The target is EngB, a probable GTP-binding protein from Staphylococcus aureus, and the binder is a nanobody.

Target sequence: MKVNPNNIELIISAVKEEQYPETELSEVALSGRSNVGKSTFINSMIGRKNMARTSQQPGKTQTLNFYNIDEQLIFVDVPGYGYAKVSKTQREKFGKMIEEYITKRENLQLVIQLVDLRHDPTQDDILMYNYLKHFDIPTLVICTKEDKIPKGKVQKHIKNIKTQLDMDPDDTIVSYSSIQNNKQQQIWNLIEPYIS

Starting nanobody: QVQLQESGGGLVQAGGSLRVSCAASGRTLSNYAMAWFRQAPGKEREFLAAMTSSGVASYGDSVRGRFTISRDYAKNSVDLQLDGLRPEDTAVYYCAAGLGLFGLSNPDAYDYWGQGTQVTVSS

Structure prediction before any mutation:
Amino acid sequence: MKVNPNNIELIISAVKEEQYPETELSEVALSGRSNVGKSTFINSMIGRKNMARTSQQPGKTQTLNFYNIDEQLIFVDVPGYGYAKVSKTQREKFGKMIEEYITKRENLQLVIQLVDLRHDPTQDDILMYNYLKHFDIPTLVICTKEDKIPKGKVQKHIKNIKTQLDMDPDDTIVSYSSIQNNKQQQIWNLIEPYIS
Amino acid sequence: QVQLQESGGGLVQAGGSLRVSCAASGRTLSNYAMAWFRQAPGKEREFLAAMTSSGVASYGDSVRGRFTISRDYAKNSVDLQLDGLRPEDTAVYYCAAGLGLFGLSNPDAYDYWGQGTQVTVSS
Repeated sequence: MKVNPNNIELIISAVKEEQYPETELSEVALSGRSNVGKSTFINSMIGRKNMARTSQQPGKTQTLNFYNIDEQLIFVDVPGYGYAKVSKTQREKFGKMIEEYITKRENLQLVIQLVDLRHDPTQDDILMYNYLKHFDIPTLVICTKEDKIPKGKVQKHIKNIKTQLDMDPDDTIVSYSSIQNNKQQQIWNLIEPYIS
Repeated sequence: QVQLQESGGGLVQAGGSLRVSCAASGRTLSNYAMAWFRQAPGKEREFLAAMTSSGVASYGDSVRGRFTISRDYAKNSVDLQLDGLRPEDTAVYYCAAGLGLFGLSNPDAYDYWGQGTQVTVSS
């Protein structure tokens, strides 16, 4: 699958279903803890430098960002989950926004769940994975920051994450370095079956 | 005003089972995540299990495979089945409720807490 990096645009930033774009395109959502490197991952996959941006400042409104990717699919940038420096009210709004999207949006064909290769999955990572499996959402697990792990130890870290998530054997897990952009085409090949 | 009341605690021999229950009154908690924590003397409160408002369960590592959380939305209640009990499971077991989907292993995610029920496991 080839993506023209010059034909990519943000369609809309949404906080509720009535704002979701009206298209026939398949949607691939990207999820992960805050600071897992989700924006860097998105930008490396689409060949852009600053298209997706992280809003990690307290008090800033969190939205679902819908990107038209070369008129072939939509990336949905889901706000990072996590326990850090947000109020209980903001955490509630964030959870409802994500739950509404995942459970109601028919265009959603795949969730890419990003986890940090360097660490054990957090309880939030495990909860998100179990949540996706509960609703039978096709899931691809991508372990970010591969460049931070000695090459000979990468497979050990992947195996540990797979075990701790108790992954469905039919779900795929791979590692990736957004800085090195070392597996872009492999990841597109994993995504392609869900959008055609 | 929401009140949570735990029940079902007691004394049990090692290897035995108990079922603890948490009933909510004051309002329906169907939109709430519900969770169980425990606290032994001199220790911090430990996450055991949570269930989102939509029924997705998660478990702490120390109890995975032994404890099972379930909800009865019609009865406005949440239960924790405790199997394979060990003396180190001796603690006060607390029910909690909060709005939200994520961060449910953190006690700060919960707005309402029960008074607790004592579980004692003898060797």

The site is mostly helical, spanning target residues Lys88 to Thr103 and Gln123 to Phe135, with Tyr81 on a loop. The nanobody meets it through CDR2 and CDR3. Numbering is sequential along each chain and follows no antibody scheme.

All structures and binding outcomes here are computer predictions, not measurements. Each variant mutates the baseline, the best nanobody so far, and is compared with it.

## Variant 1

Q: Ser58, in the nanobody's CDR2, rests against target Leu127. What does Ser58 to Leu do?

A: The variant is predicted to bind much more tightly and becomes the baseline. Leu58 keeps target Leu127 and also reaches Gln123 and Ile126, while the nanobody's Phe102 trades target Ile98 for Asp124. Leucine probably covers this largely nonpolar patch better than a small, polar serine can.

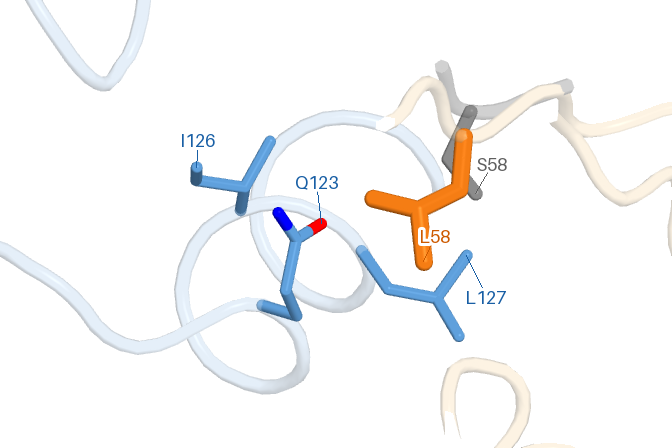
Ser58 to Leu beside target Gln123, Ile126 and Leu127, with the old side chain gray, the new one orange and target residues blue. Dashes in these pictures mark polar contacts in a single prediction; the text goes by what most predictions agree on, which may be fewer bonds.

## Variant 2

Q: Ser54 in CDR2 hydrogen-bonds to target Glu99, touches Phe135 and makes a backbone hydrogen bond to His134. How does Ser54 to Arg fare?

A: Predicted binding is about the same, so the baseline stays. Arg54 forms a salt bridge with target Glu99 and retains the His134 and Phe135 contacts. The cost of desolvating the charges and ordering a long side chain may cancel any gain.

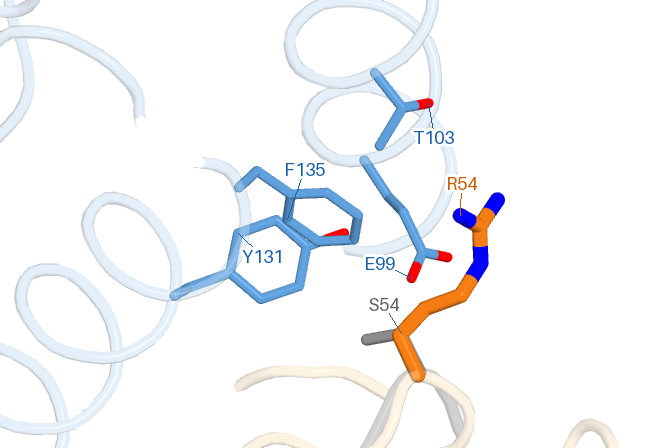
Ser54 to Arg with target Glu99, Thr103, Tyr131 and Phe135.

## Variant 3

Q: Ser54 bonds to target Glu99, and Tyr59 in CDR2 only grazes target Gln123. What follows from Ser54 to Asn with Tyr59 to Asp?

A: The pair makes little difference to predicted binding and is not kept. Asn54 hydrogen-bonds to target Tyr131 instead of Glu99, Asp59 stays peripheral, and the nanobody's Phe102 regains target Ile98. One polar contact may simply substitute for another.

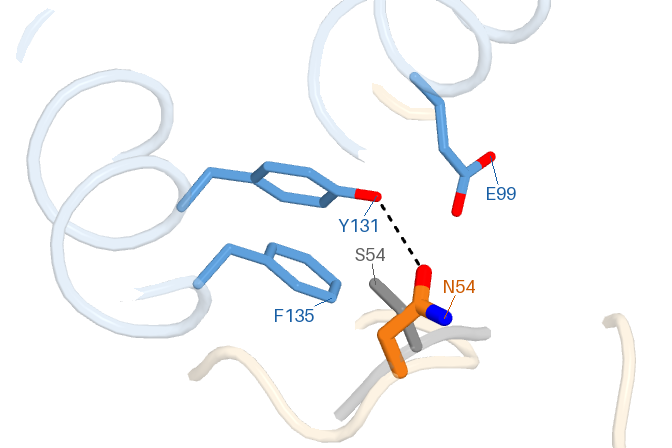
Ser54 to Asn with target Glu99, Tyr131 and Phe135.

## Variant 4

Q: Gly100 in CDR3 brushes target Glu92. What happens when Gly100 to Leu accompanies Ser54 to Val, at the serine bonded to target Glu99?

A: This variant is predicted to bind more weakly and is dropped. Val54 lies against target Tyr131 and Phe135 and keeps the backbone bond to His134, but loses Glu99. Leu100 finds no lasting partner. Either the lost hydrogen bond or reduced loop flexibility without glycine could be responsible.

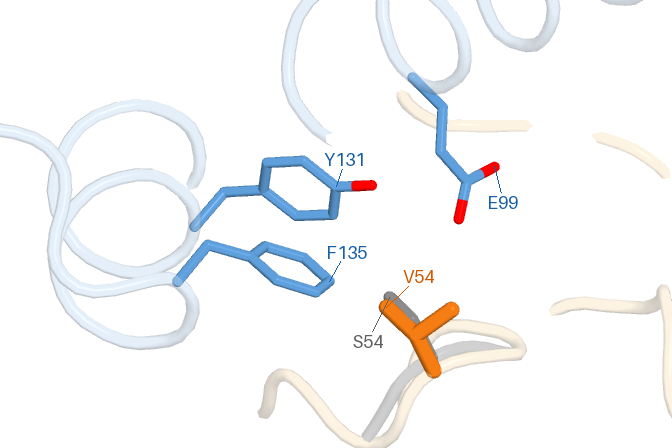
Ser54 to Val with target Glu99, Tyr131 and Phe135.

## Variant 5

Q: Gly55 in CDR2 makes only glancing contact with target His134. Does Gly55 to Ser matter?

A: Predicted binding hardly moves, and Gly55 stays. Ser55 is just as marginal, which probably explains the result. In CDR3, Phe102 gains target Gly95 while Leu101 loses target Tyr131.

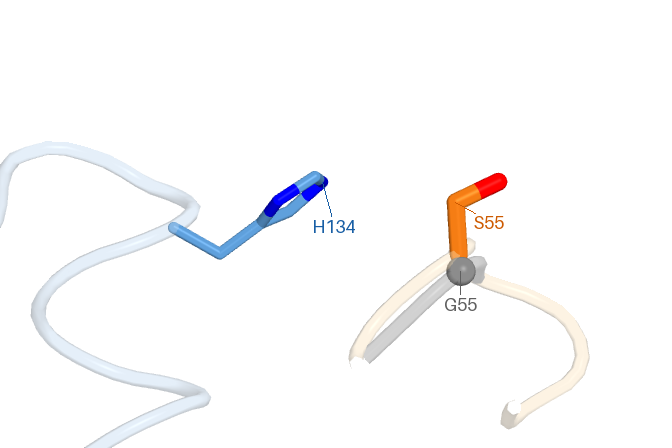
Gly55 to Ser beside target His134.

## Variant 6

Q: Leu58 covers target Gln123, Ile126 and Leu127, and the backbone of Gly103 in CDR3 hydrogen-bonds to target Asp124. What do Leu58 to Asn and Gly103 to Arg do together?

A: They are predicted to diminish binding sharply and are discarded. The complex cannot be modelled reliably, so the new contacts are unknown. Asparagine may suit the nonpolar patch poorly, arginine may not fit where glycine sat, or both.

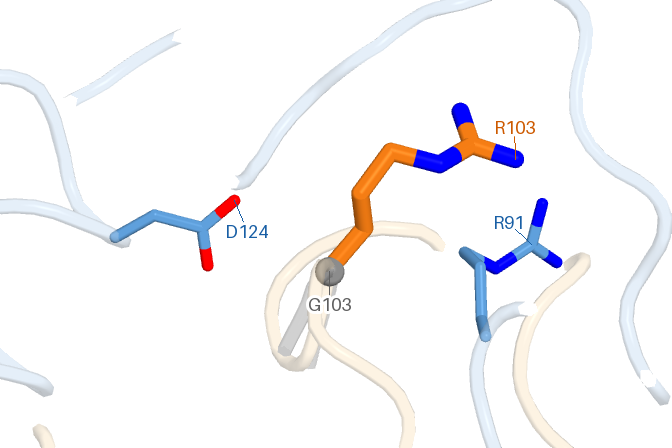
Gly103 to Arg, overlaid on the baseline's pose, with target Arg91 and Asp124.

## Variant 7

Q: Phe102 in CDR3 nestles among target Tyr81, Phe94, Asp124 and Met128. What is the effect of Phe102 to Met?

A: The variant is predicted to bind about as tightly, and Phe102 remains. Met102 keeps those partners and adds target Leu127. This pocket seems to need hydrophobic bulk more than an aromatic ring.

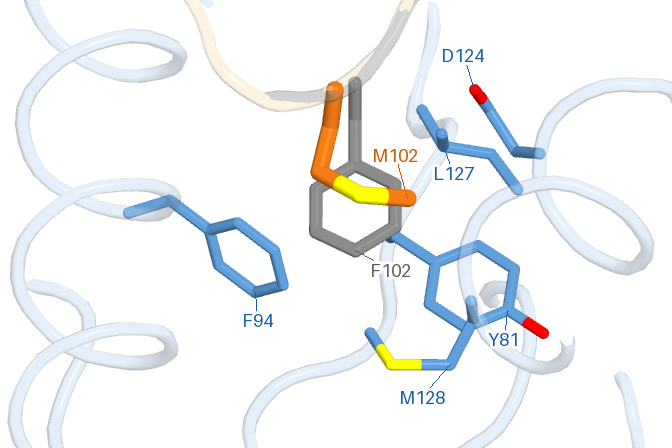
Phe102 to Met among target Tyr81, Phe94, Asp124, Leu127 and Met128.

## Variant 8

Q: Gly103 holds target Asp124 through its backbone. How does Gly103 to Ile compare?

A: It is predicted to bind far more weakly and is rejected. Ile103 leans on target Arg91, and the bond to Asp124 disappears. The nanobody's Asp111 also moves away from like-charged target Glu92, to no evident benefit. Glycine's small size or backbone freedom probably lets the loop approach Asp124, which would fit the arginine result too.

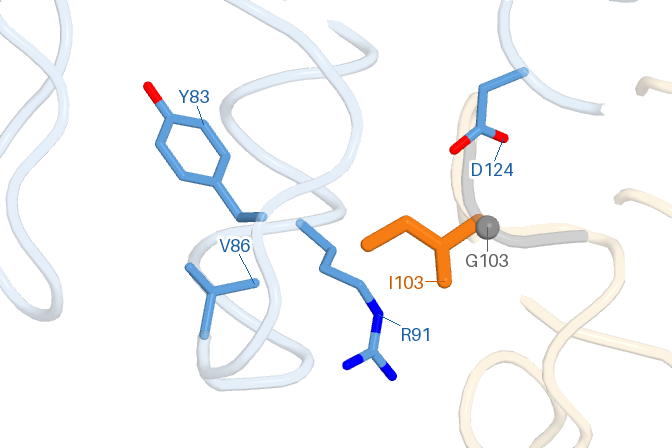
Gly103 to Ile with target Tyr83, Val86, Arg91 and Asp124.

## Variant 9

Q: Gly55 sits at the fringe of target His134. What does Gly55 to Asp bring?

A: Predicted binding is essentially unchanged, as is the baseline. Asp55 only skims target His134, as serine did, so this position appears too peripheral for either mutation to matter.

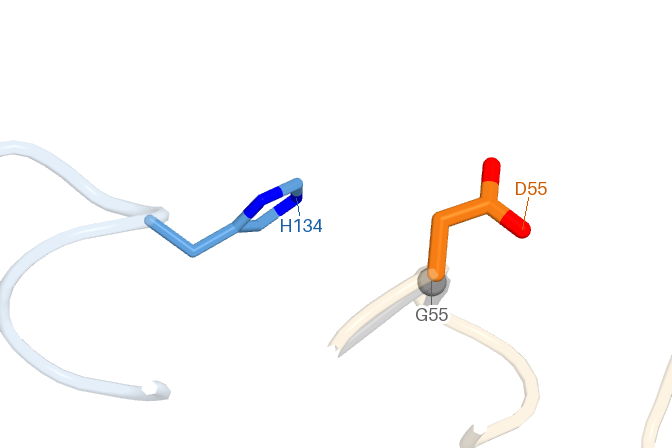
Gly55 to Asp beside target His134.

## Variant 10

Q: Thr52 in CDR2 lightly touches target Leu127, and Leu101 in CDR3 lies against target Gly95 and Tyr131. What comes of Thr52 to Lys with Leu101 to Ile?

A: Much weaker binding is predicted, and neither is kept. No trustworthy arrangement of the complex emerges. A long, charged lysine near a nonpolar surface could be the trouble, as could isoleucine's different shape.

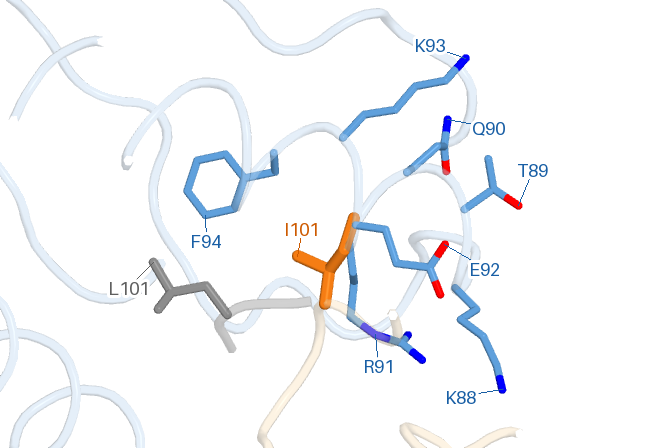
Leu101 to Ile, overlaid on the baseline's pose, with target Lys88 through Phe94.

## Variant 11

Q: Thr28 in CDR1 has no persistent target contact, while Leu101 meets target Gly95 and Tyr131. What about Thr28 to Asp with Leu101 to Thr?

A: The pair is predicted to boost binding, and both mutations enter the baseline. Asp28 still has no stable partner, and Thr101 keeps target Gly95 and Tyr131. The nanobody's Phe102 gains target Gly95 and Ile98 and gives up Phe94. A smaller residue at 101 may let its neighbor settle differently, though a contribution from Asp28 cannot be excluded.

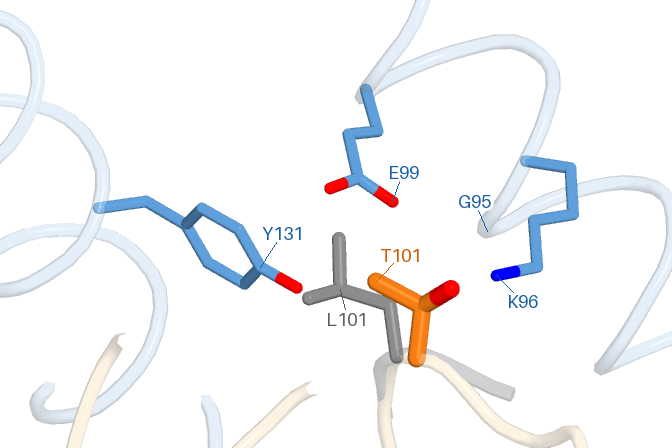
Leu101 to Thr with target Gly95, Lys96, Glu99 and Tyr131.

## Variant 12

Q: Asn31 in CDR1 grazes target Lys96, and Ser54 engages target Glu99, His134 and Phe135. How do Asn31 to Gly and Ser54 to Leu fare?

A: This variant is predicted to bind more tightly and takes over as the baseline. Gly31 remains marginal. Leu54 presses against target Glu99 and Phe135 and preserves the backbone bond to His134. Leucine may bridge the ring and the glutamate's carbon chain, a reach valine lacked, but the gain cannot be assigned to either mutation alone.

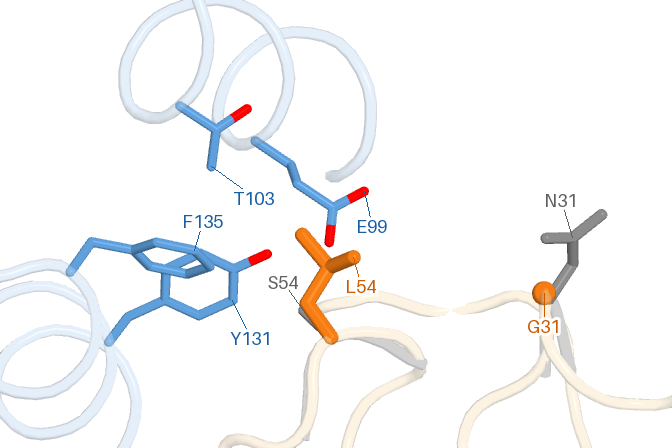
Ser54 to Leu and Asn31 to Gly, with target Glu99, Thr103, Tyr131 and Phe135.

## Variant 13

Q: In CDR3, Leu104 contacts target Leu127 and Ser105 contacts target Gln123. What results from Leu104 to Phe with Ser105 to Val?

A: Predicted binding falls steeply, so both are dropped. The nanobody shifts on the target. Phe104 leaves target Leu127 and bonds to Asp124 through its backbone, while Val105 touches Gln123 and Asp124. In CDR2, Leu54 loses target His134 and Phe135, and Val56 loses target Asn130. New contacts, including nanobody Phe47 with target Leu127 and Ser53 with target Glu99, apparently cannot compensate. The added bulk probably displaces the loops.

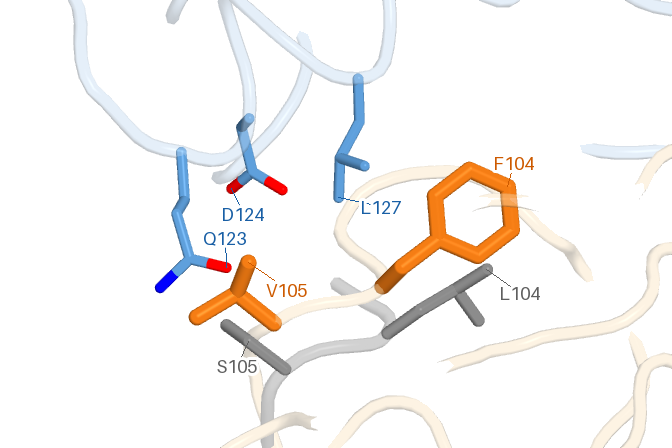
Leu104 to Phe and Ser105 to Val, with target Gln123, Asp124 and Leu127.

## Variant 14

Q: Thr101 sits against target Gly95 and Tyr131. What does Thr101 to Asn do?

A: The mutation is predicted to diminish binding greatly, and Thr101 stays. Asn101 hydrogen-bonds to target Glu99 but gives up Gly95 and Tyr131, and the nanobody's Phe102 loses target Ile98. Close packing seems to be worth more here than the new hydrogen bond.

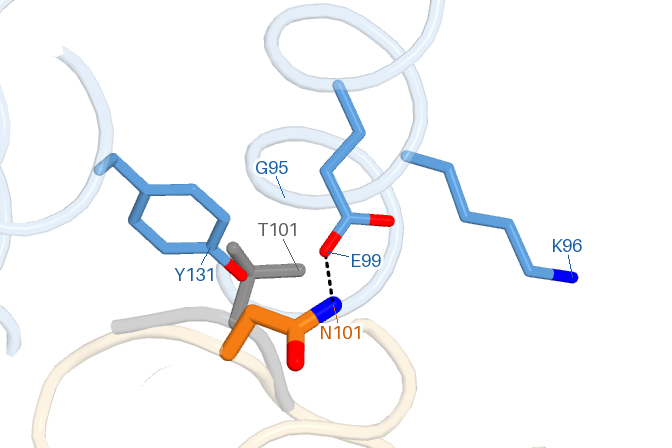
Thr101 to Asn with target Gly95, Lys96, Glu99 and Tyr131.

## Variant 15

Q: Tyr110 in CDR3 just reaches target Lys88. Does Tyr110 to Phe make a difference?

A: Binding is predicted to stay level, and the baseline stands. Phe110 is equally peripheral, suggesting that the hydroxyl contributes little. The nanobody's Thr52 and Val56 pick up target Leu127 with no clear effect.

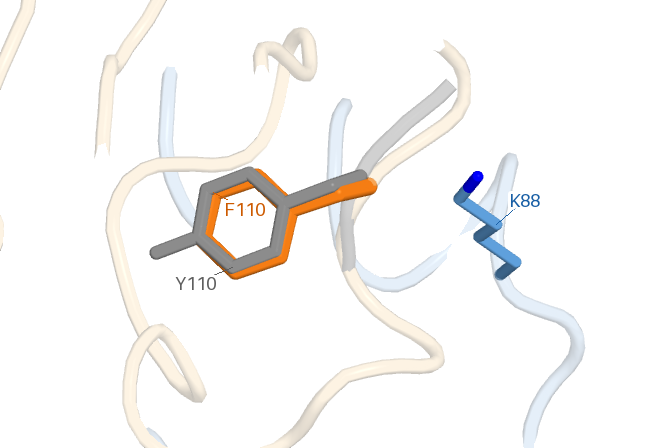
Tyr110 to Phe beside target Lys88.

## Variant 16

Q: Val56 in CDR2 fits against target Asn130, Tyr131 and His134, and Thr101 against target Gly95 and Tyr131. What follows from Val56 to Ile with Thr101 to Leu?

A: The variant is predicted to bind much more weakly and is set aside. Both positions keep their partners, and Leu54 gains target Tyr131. However, the backbone bonds from Leu54 to target His134 and from Ala57 to target Asn130 are lost, as is Phe102's contact with target Leu127. Larger side chains may hold CDR2 off the helix, though either mutation could be the cause.

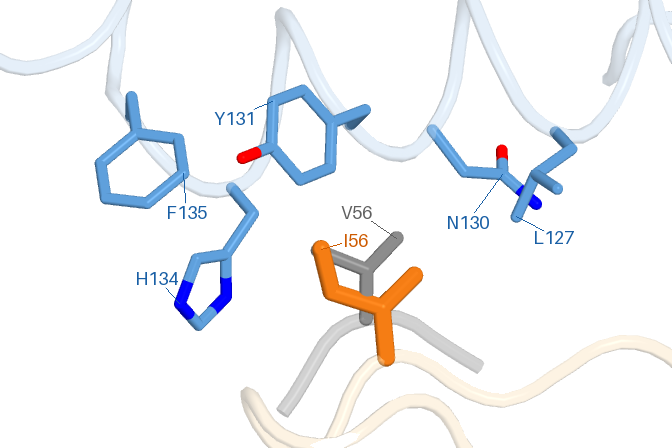
Val56 to Ile with target Leu127, Asn130, Tyr131, His134 and Phe135.

## Variant 17

Q: Leu54 lies against target Glu99 and Phe135, with a backbone bond to His134. How does Leu54 to Arg fare?

A: Far weaker binding is predicted, so Leu54 stays. Arg54 keeps those contacts, adds target Tyr131 and hydrogen-bonds to target Thr103, but forms no salt bridge with Glu99. The contacts alone do not explain the drop, though a partly buried, unpaired charge might. Since arginine earlier only matched serine, the result suggests leucine suits this position better than either.

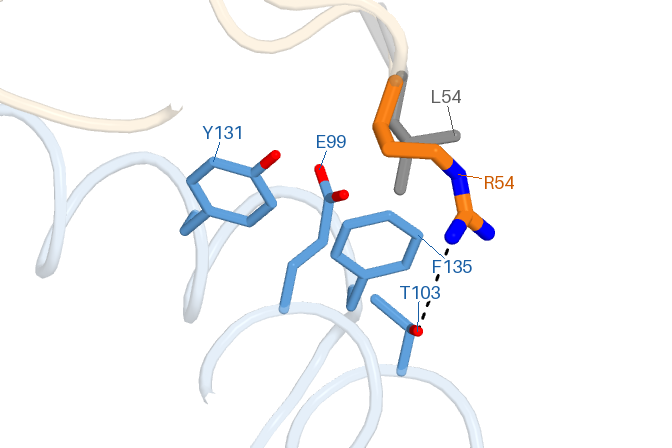
Leu54 to Arg with target Glu99, Thr103, Tyr131 and Phe135.

## What the target favors

The best design is variant 12, which carries Thr28 to Asp, Asn31 to Gly, Ser54 to Leu, Ser58 to Leu and Leu101 to Thr. Its interface is modelled with confidence, and it is predicted to bind much more tightly than the starting nanobody.

Final nanobody: QVQLQESGGGLVQAGGSLRVSCAASGRDLSGYAMAWFRQAPGKEREFLAAMTSLGVALYGDSVRGRFTISRDYAKNSVDLQLDGLRPEDTAVYYCAAGLGTFGLSNPDAYDYWGQGTQVTVSS

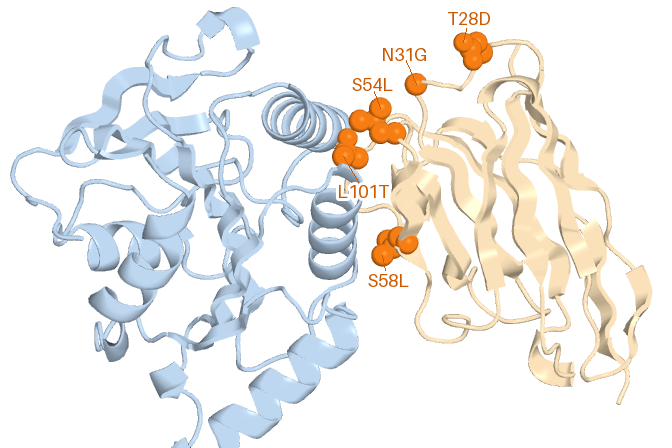
The final complex, with the target pale blue, the nanobody pale orange and side chains that differ from the start as orange spheres.

In CDR2, the predictions favor hydrophobic side chains of moderate size: leucine at 58 over target Ile126 and Leu127, leucine at 54 against target Glu99 and Phe135, and probably valine at 56. These go with backbone hydrogen bonds from positions 54 and 57 to target His134 and Asn130.

In CDR3, they favor a bulky hydrophobic residue at 102, phenylalanine or methionine, near target Tyr81 and Met128, and glycine at 103 for the backbone bond to target Asp124. Position 101 appears to suit a compact residue, such as threonine, that still packs against target Gly95 and Tyr131. Leu104 and Ser105 cover target Leu127 and Gln123, and Asp111 pairs with target Lys88. Nanobody positions 55 and 110 tolerate the mutations tried.

The predictions argue against bulk at 103, enlarging 104 and 105 together, and trading hydrophobic packing for a polar contact at 54 or 101.